# Reading the interface of a minibinder against an Rrf2 family regulator

Let's begin with a phenylalanine that sits on a helix of the target, ringed by binder side chains. It belongs to a bacterial Rrf2 family transcriptional regulator, and it lies in a long hydrophobic surface bordered by lysines. Our binder has 65 residues in three helices. Every structure and every change in binding here is a computational prediction, not a measurement.

The target sequence: MLSRASKYAILSTLFLAQHSSEERKISVKEIAESIDVPSPFLAKLFQQLVRGKIISSTKGPHGGFYLSEKNKMKNVLDIIENIDGLNKINSCFMGLNECDSTNPCPVHFIVEPFKNNILGKFRDKTIMEFAKEISDKGRLLTLKDISPSFEEPHE

The starting binder: QLSKEEEYFARQAERIFDVVFEDVPRSRASRVERRFAEAFFRAFFNGDEEAREEALRLAEELERQ

That phenylalanine is the target's F114. We compare each design with the incumbent, the best binder so far, and edits carry forward only when a design replaces it.

Design 1. We start with R15L/V20I, in the binder's first helix. R15 forms a salt bridge with target D145 and a hydrogen bond to the L140 backbone, but lies near the like-charged R139. Binder V20 rests on target I118 and K121. Predicted affinity is about the same, so the incumbent stays. The leucine meets target I134, and the isoleucine adds F122 and F130. Perhaps the extra packing only offsets the lost polar contacts.

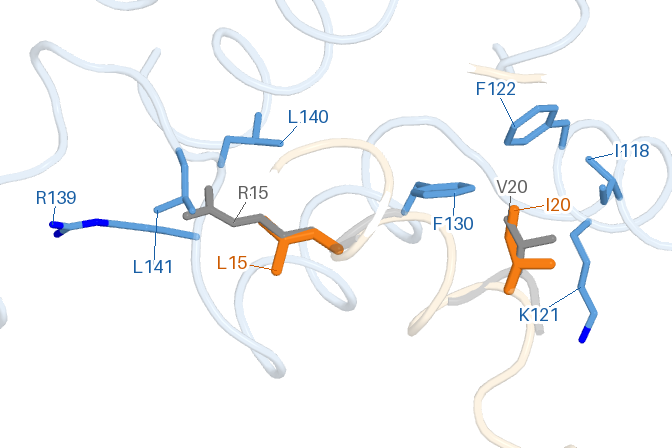
R15L/V20I near target I118, F122, F130 and R139, with old side chains gray, new ones orange and target residues blue. These views use one predicted model apiece and draw its polar contacts as dashes; the text goes by what most predictions agree on, which may be fewer bonds.

Design 2. Next comes Q12F, at a first-helix glutamine that touches target L11. The edit is expected to help, and it enters the incumbent. The ring lies against target I10, L11, L14 and L140. These are all aliphatic side chains, so a large nonpolar ring probably suits them better than a polar amide.

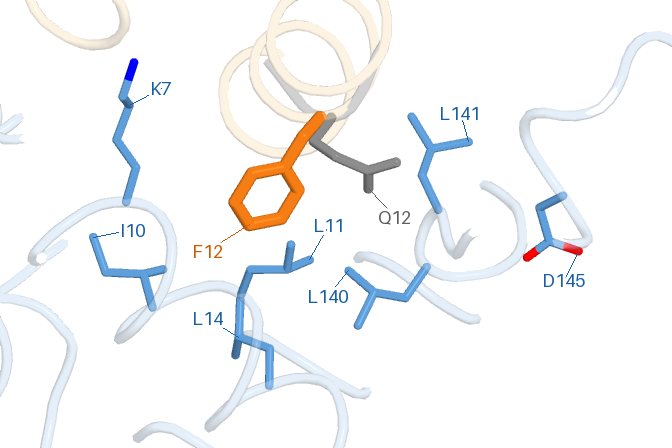
Q12F beside target I10, L11, L14 and L140.

Design 3. R34Y changes a second-helix arginine that has no lasting contact with the target. By the model, binding is about as likely as before, and we leave the edit behind. The tyrosine finds no steady partner either, which presumably explains the indifference.

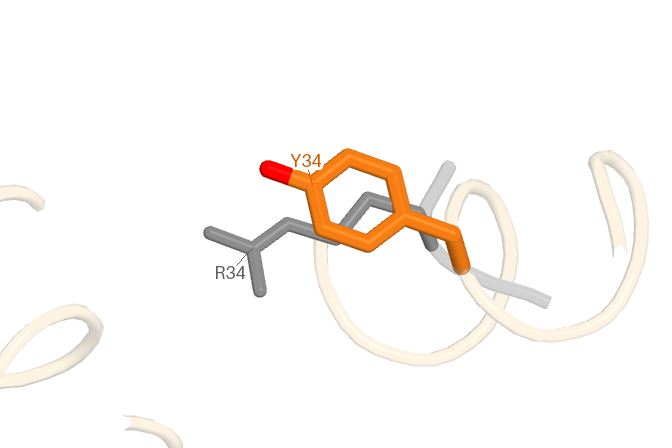
R34Y, with no target residue near enough to draw.

Design 4. Now take F45W, late in the second helix, where the phenylalanine sits against target L2 and K7. Predicted affinity is lower. Tryptophan keeps both partners and reaches I10, but binder E5 loses its packing against target R4 and Y8. The larger ring may shift how the first helix sits.

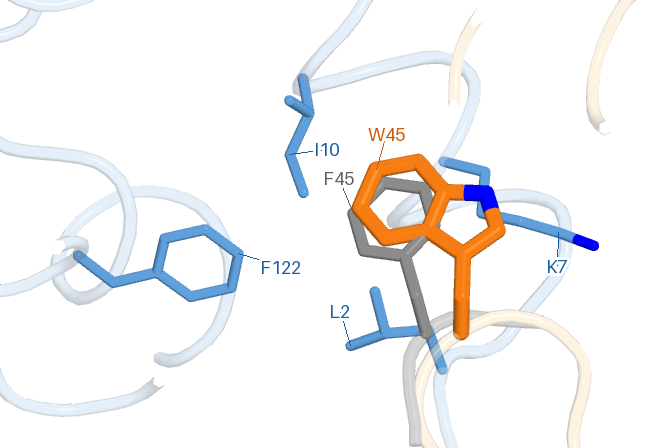
F45W among target L2, K7, I10 and F122.

Design 5. K4R/F45W pairs that substitution, beside target L2 and K7, with one at a first-helix lysine that grazes target L143. This design is less likely to bind, by the model. The arginine only brushes target P148, and the tryptophan again adds I10. Meanwhile binder Y8 lets go of target L141 and T142, so a local gain may again carry a distant cost.

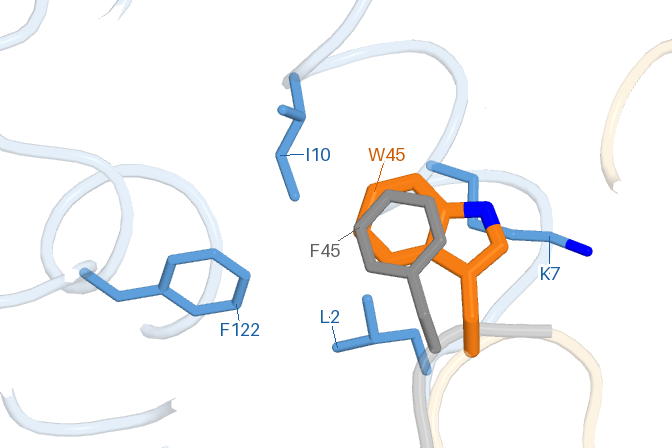
The F45W edit of this pair, with target L2, K7, I10 and F122.

Design 6. We move to the third helix for R52D. The arginine leans on target F93 and hydrogen-bonds to the backbone of F93 and M94. The edit is expected to hurt. Aspartate makes no stable contact with the target, probably because it is short and cannot donate hydrogen bonds to the loop's carbonyls.

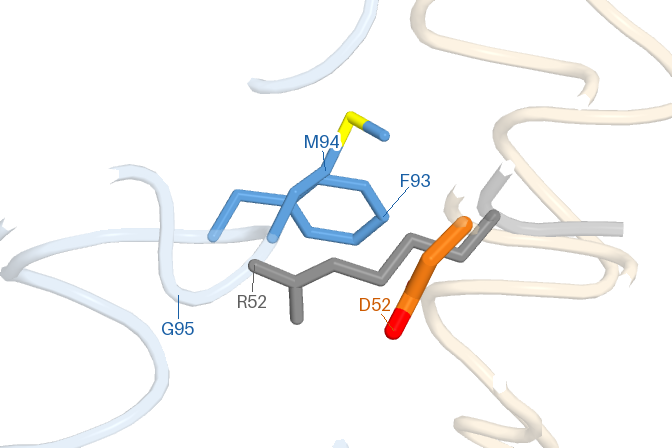
R52D next to target F93, M94 and G95.

Design 7. In Y8L/R34Y, only the first position starts at the interface: binder Y8 touches target L11, L141, T142 and I146, and hydrogen-bonds to the L141 backbone. Predicted affinity hardly moves, and neither edit is kept. Leucine gives up that bond but contacts the target's Y8, L11 and I146, while binder Y34 stays unengaged. Nonpolar packing may be enough to compensate.

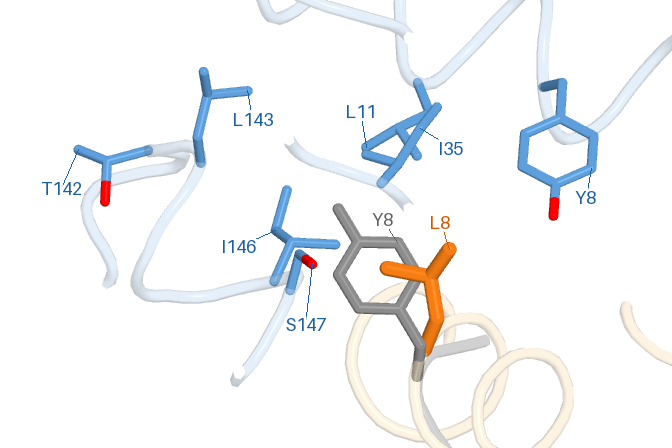
Binder Y8L with target Y8, L11, T142 and I146.

Design 8. Consider K4R/E33V. The lysine skims target L143, and the second-helix glutamate only just reaches target F114. By the model, this design is more likely to bind, and it becomes the incumbent. Valine settles against F114, while the arginine lightly touches target D36. A nonpolar neighbor plausibly suits that ring better than a carboxylate, but neither edit is tested alone, so we cannot assign the credit.

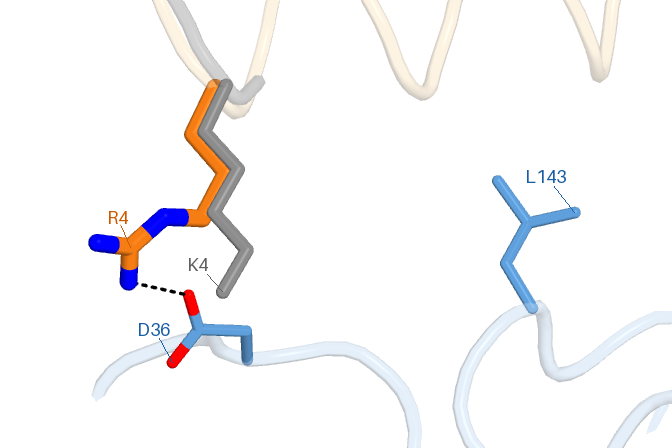
K4R with target D36 and L143.

Design 9. F44I alters a second-helix residue whose ring contacts target I89 and I118, and whose backbone hydrogen-bonds to that of target L2. The result is lower predicted affinity. Isoleucine preserves the backbone bond but trades both packing partners for target F93. The shorter, branched side chain seems unable to fill the same space.

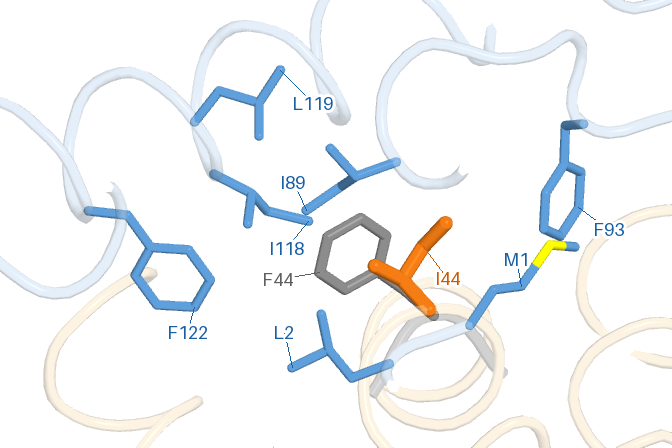
F44I amid target L2, I89, F93 and I118.

Design 10. F45W now goes into the incumbent carrying K4R/E33V, where binder F45 still touches target L2 and K7. It is expected to hurt badly. Tryptophan picks up target I10, but binder E5 loses packing with target R4, and binder V20 loses target F130 and a hydrogen bond to K121. The added bulk apparently unsettles the wider interface.

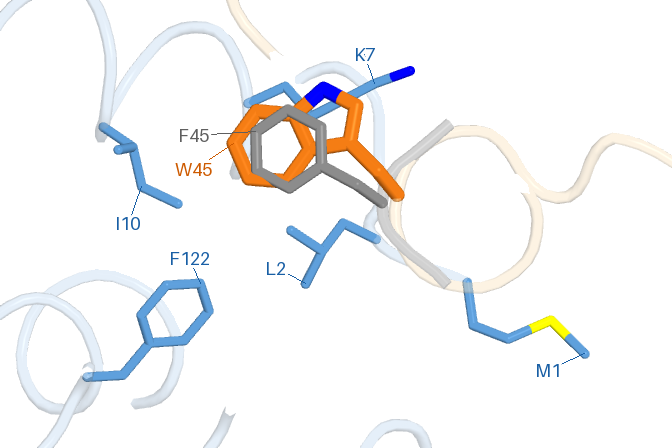
F45W near target M1, L2, K7 and I10.

Design 11. With E5S we return to the first helix. The glutamate lies against target R4 and Y8, forming a salt bridge with the former and a hydrogen bond with the latter. Binding is far less likely, by the model. Serine loses those interactions and touches target D36 instead. It probably lacks both the reach and the charge to hold this end of the helix in place.

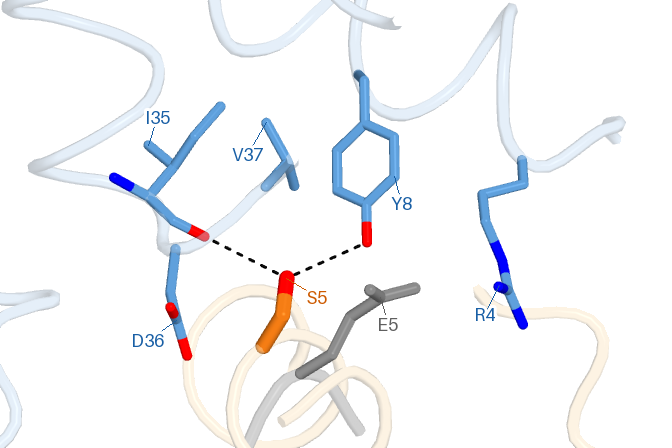
E5S beside target R4, Y8 and D36.

Design 12. F44L puts leucine in place of the ring that meets target I89 and I118. Predicted affinity comes out lower. Leucine retains I118 and the backbone bond to target L2, and touches M1, but misses I89. Hydrophobicity alone does not appear to replace the ring's size and shape.

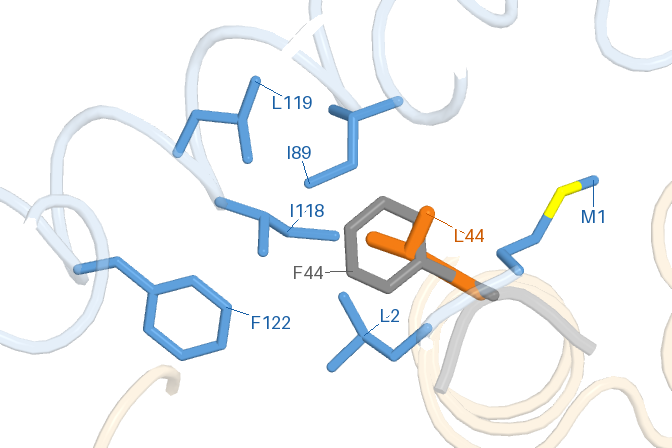
F44L with target M1, L2, I89 and I118.

Design 13. Y8V/F44M edits two helices together. In the incumbent, binder Y8 touches target L11 and L143, and binder F44 touches target I89 and I118. The pair is expected to hurt. Valine contacts only target I146, whereas methionine keeps the ring's partners and makes backbone bonds with target M1 and L2. The cost could come from valine's small size, methionine's flexibility, or both.

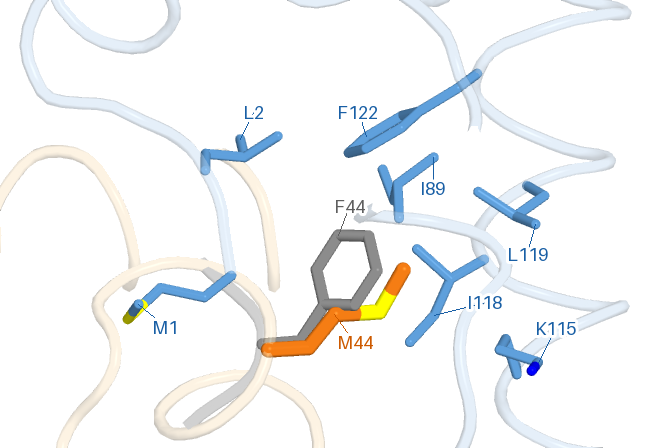
F44M among target M1, L2, I89 and I118.

Design 14. Y8W/V19E changes the same tyrosine, beside target L11 and L143, and a first-helix valine nestled among target K125, F130, E133 and I134. Predicted affinity is far lower. Yet tryptophan spreads across target K7, I10, L11 and L141 through L143, and glutamate forms salt bridges with target K121, K125 and K137. The glutamate also forfeits the valine's packing and approaches the like-charged E133, while binder F12 loses target L11. Either edit could be responsible, and new salt bridges evidently guarantee nothing.

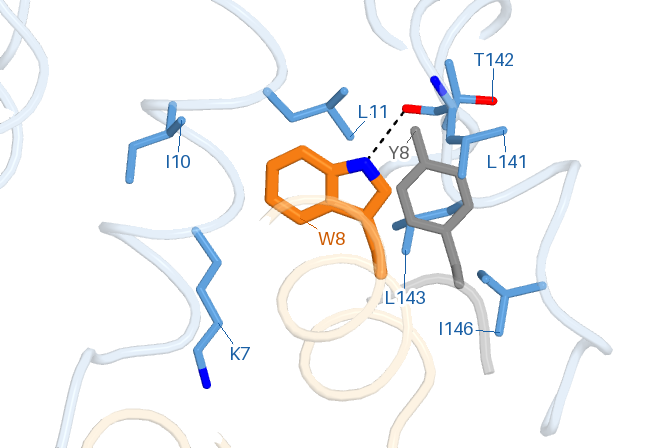
Binder Y8W near target K7, I10, L11 and L141.

Design 15. E63A trims a third-helix glutamate that makes glancing contact with target P106 and I110. Predicted affinity is essentially unchanged, so the incumbent stands. Alanine touches the same residues just as faintly, suggesting that little is gained or lost at this edge.

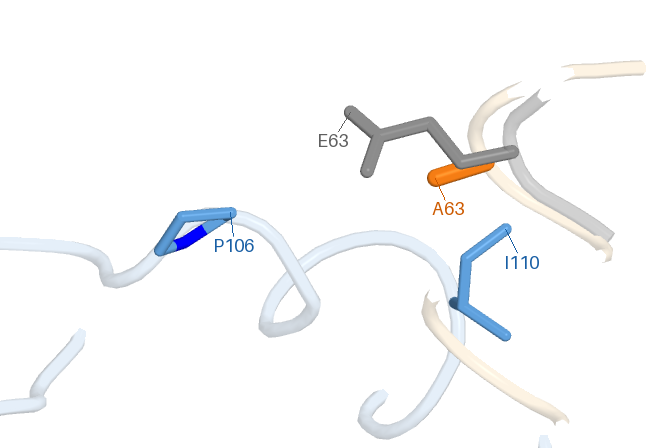
E63A beside target P106 and I110.

Design 16. E7R/E63A combines that edit near target P106 and I110 with a charge reversal at a first-helix position lacking any steady target contact. Predicted affinity is higher, and both edits join the incumbent. Alanine now rests on I110, while the arginine has no regular partner. Since E63A alone is neutral, E7R seems to matter, by itself or in combination, though the contacts do not explain how.

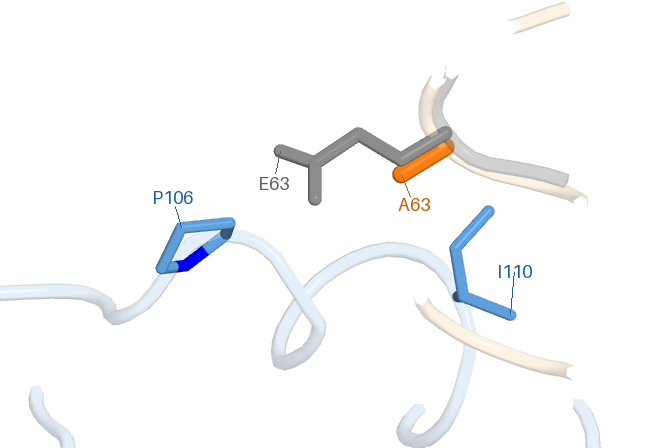
The E63A edit of this pair, with target P106 and I110.

Design 17. E5D/V20W shortens the glutamate that engages target R4 and Y8. It also enlarges a valine that contacts target I118, K121, F122 and F130, with backbone hydrogen bonds to N117 and K121. By the model, the design is much less likely to bind. Aspartate keeps the salt bridge and hydrogen bond but no longer packs against target R4. Tryptophan loses I118 and the backbone bonds, and neighboring binder V19 parts from target K125 and F130. Crowding is a plausible cause, though the shorter acid may contribute.

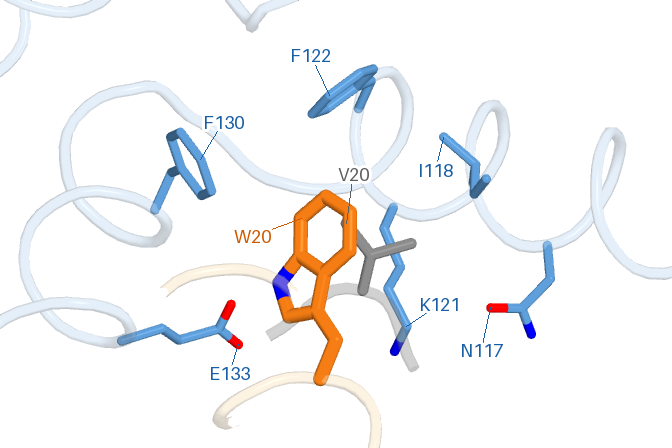
V20W amid target N117, I118, K121, F122 and F130.

The best binder overall is design 16, which carries K4R/E7R/Q12F/E33V/E63A. Its predicted affinity is far higher than that of the starting binder, and its interface is modelled with confidence.

Its sequence: QLSREERYFARFAERIFDVVFEDVPRSRASRVVRRFAEAFFRAFFNGDEEAREEALRLAEELARQ

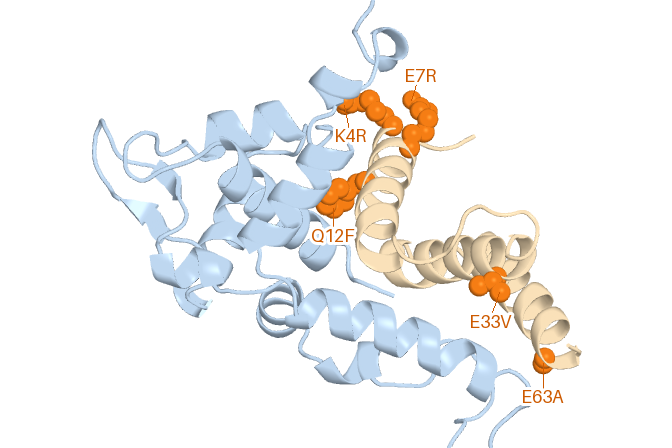
The whole final complex, with the target pale blue, the binder pale orange and side chains that differ from the start as orange spheres.

So what does this target want? The predictions favor broad hydrophobic coverage with carefully sized side chains. On the binder's first helix, that means phenylalanine at 12 against target I10, L11 and L14, the one gain traced to a single edit. They also favor keeping compact valines at 19 and 20 near target F130, although those positions change only in paired edits. Binder position 8 appears to accept tyrosine or leucine.

On the second helix, the favored binder surrounds target F114 with V33, F36, A37 and F40, though the last three are never varied. It keeps phenylalanine at 44 for target I89 and I118, and at 45 for target L2 and K7. Around this core, the predictions favor long polar side chains with specific partners: glutamate at binder 5 for target R4 and Y8, and arginine at binder 52 for the backbone around target M94. Arginines at binder 4 and 7 and alanine at 63 are supported only in combinations.

The predictions argue against tryptophan at binder 45, aliphatic replacements at 44, serine at 5 and aspartate at 52. With less certainty about which edit is to blame, they also disfavor a charge at 19 and a bulky ring at 20. When an edit adds a contact, look at what the rest of the interface gives up.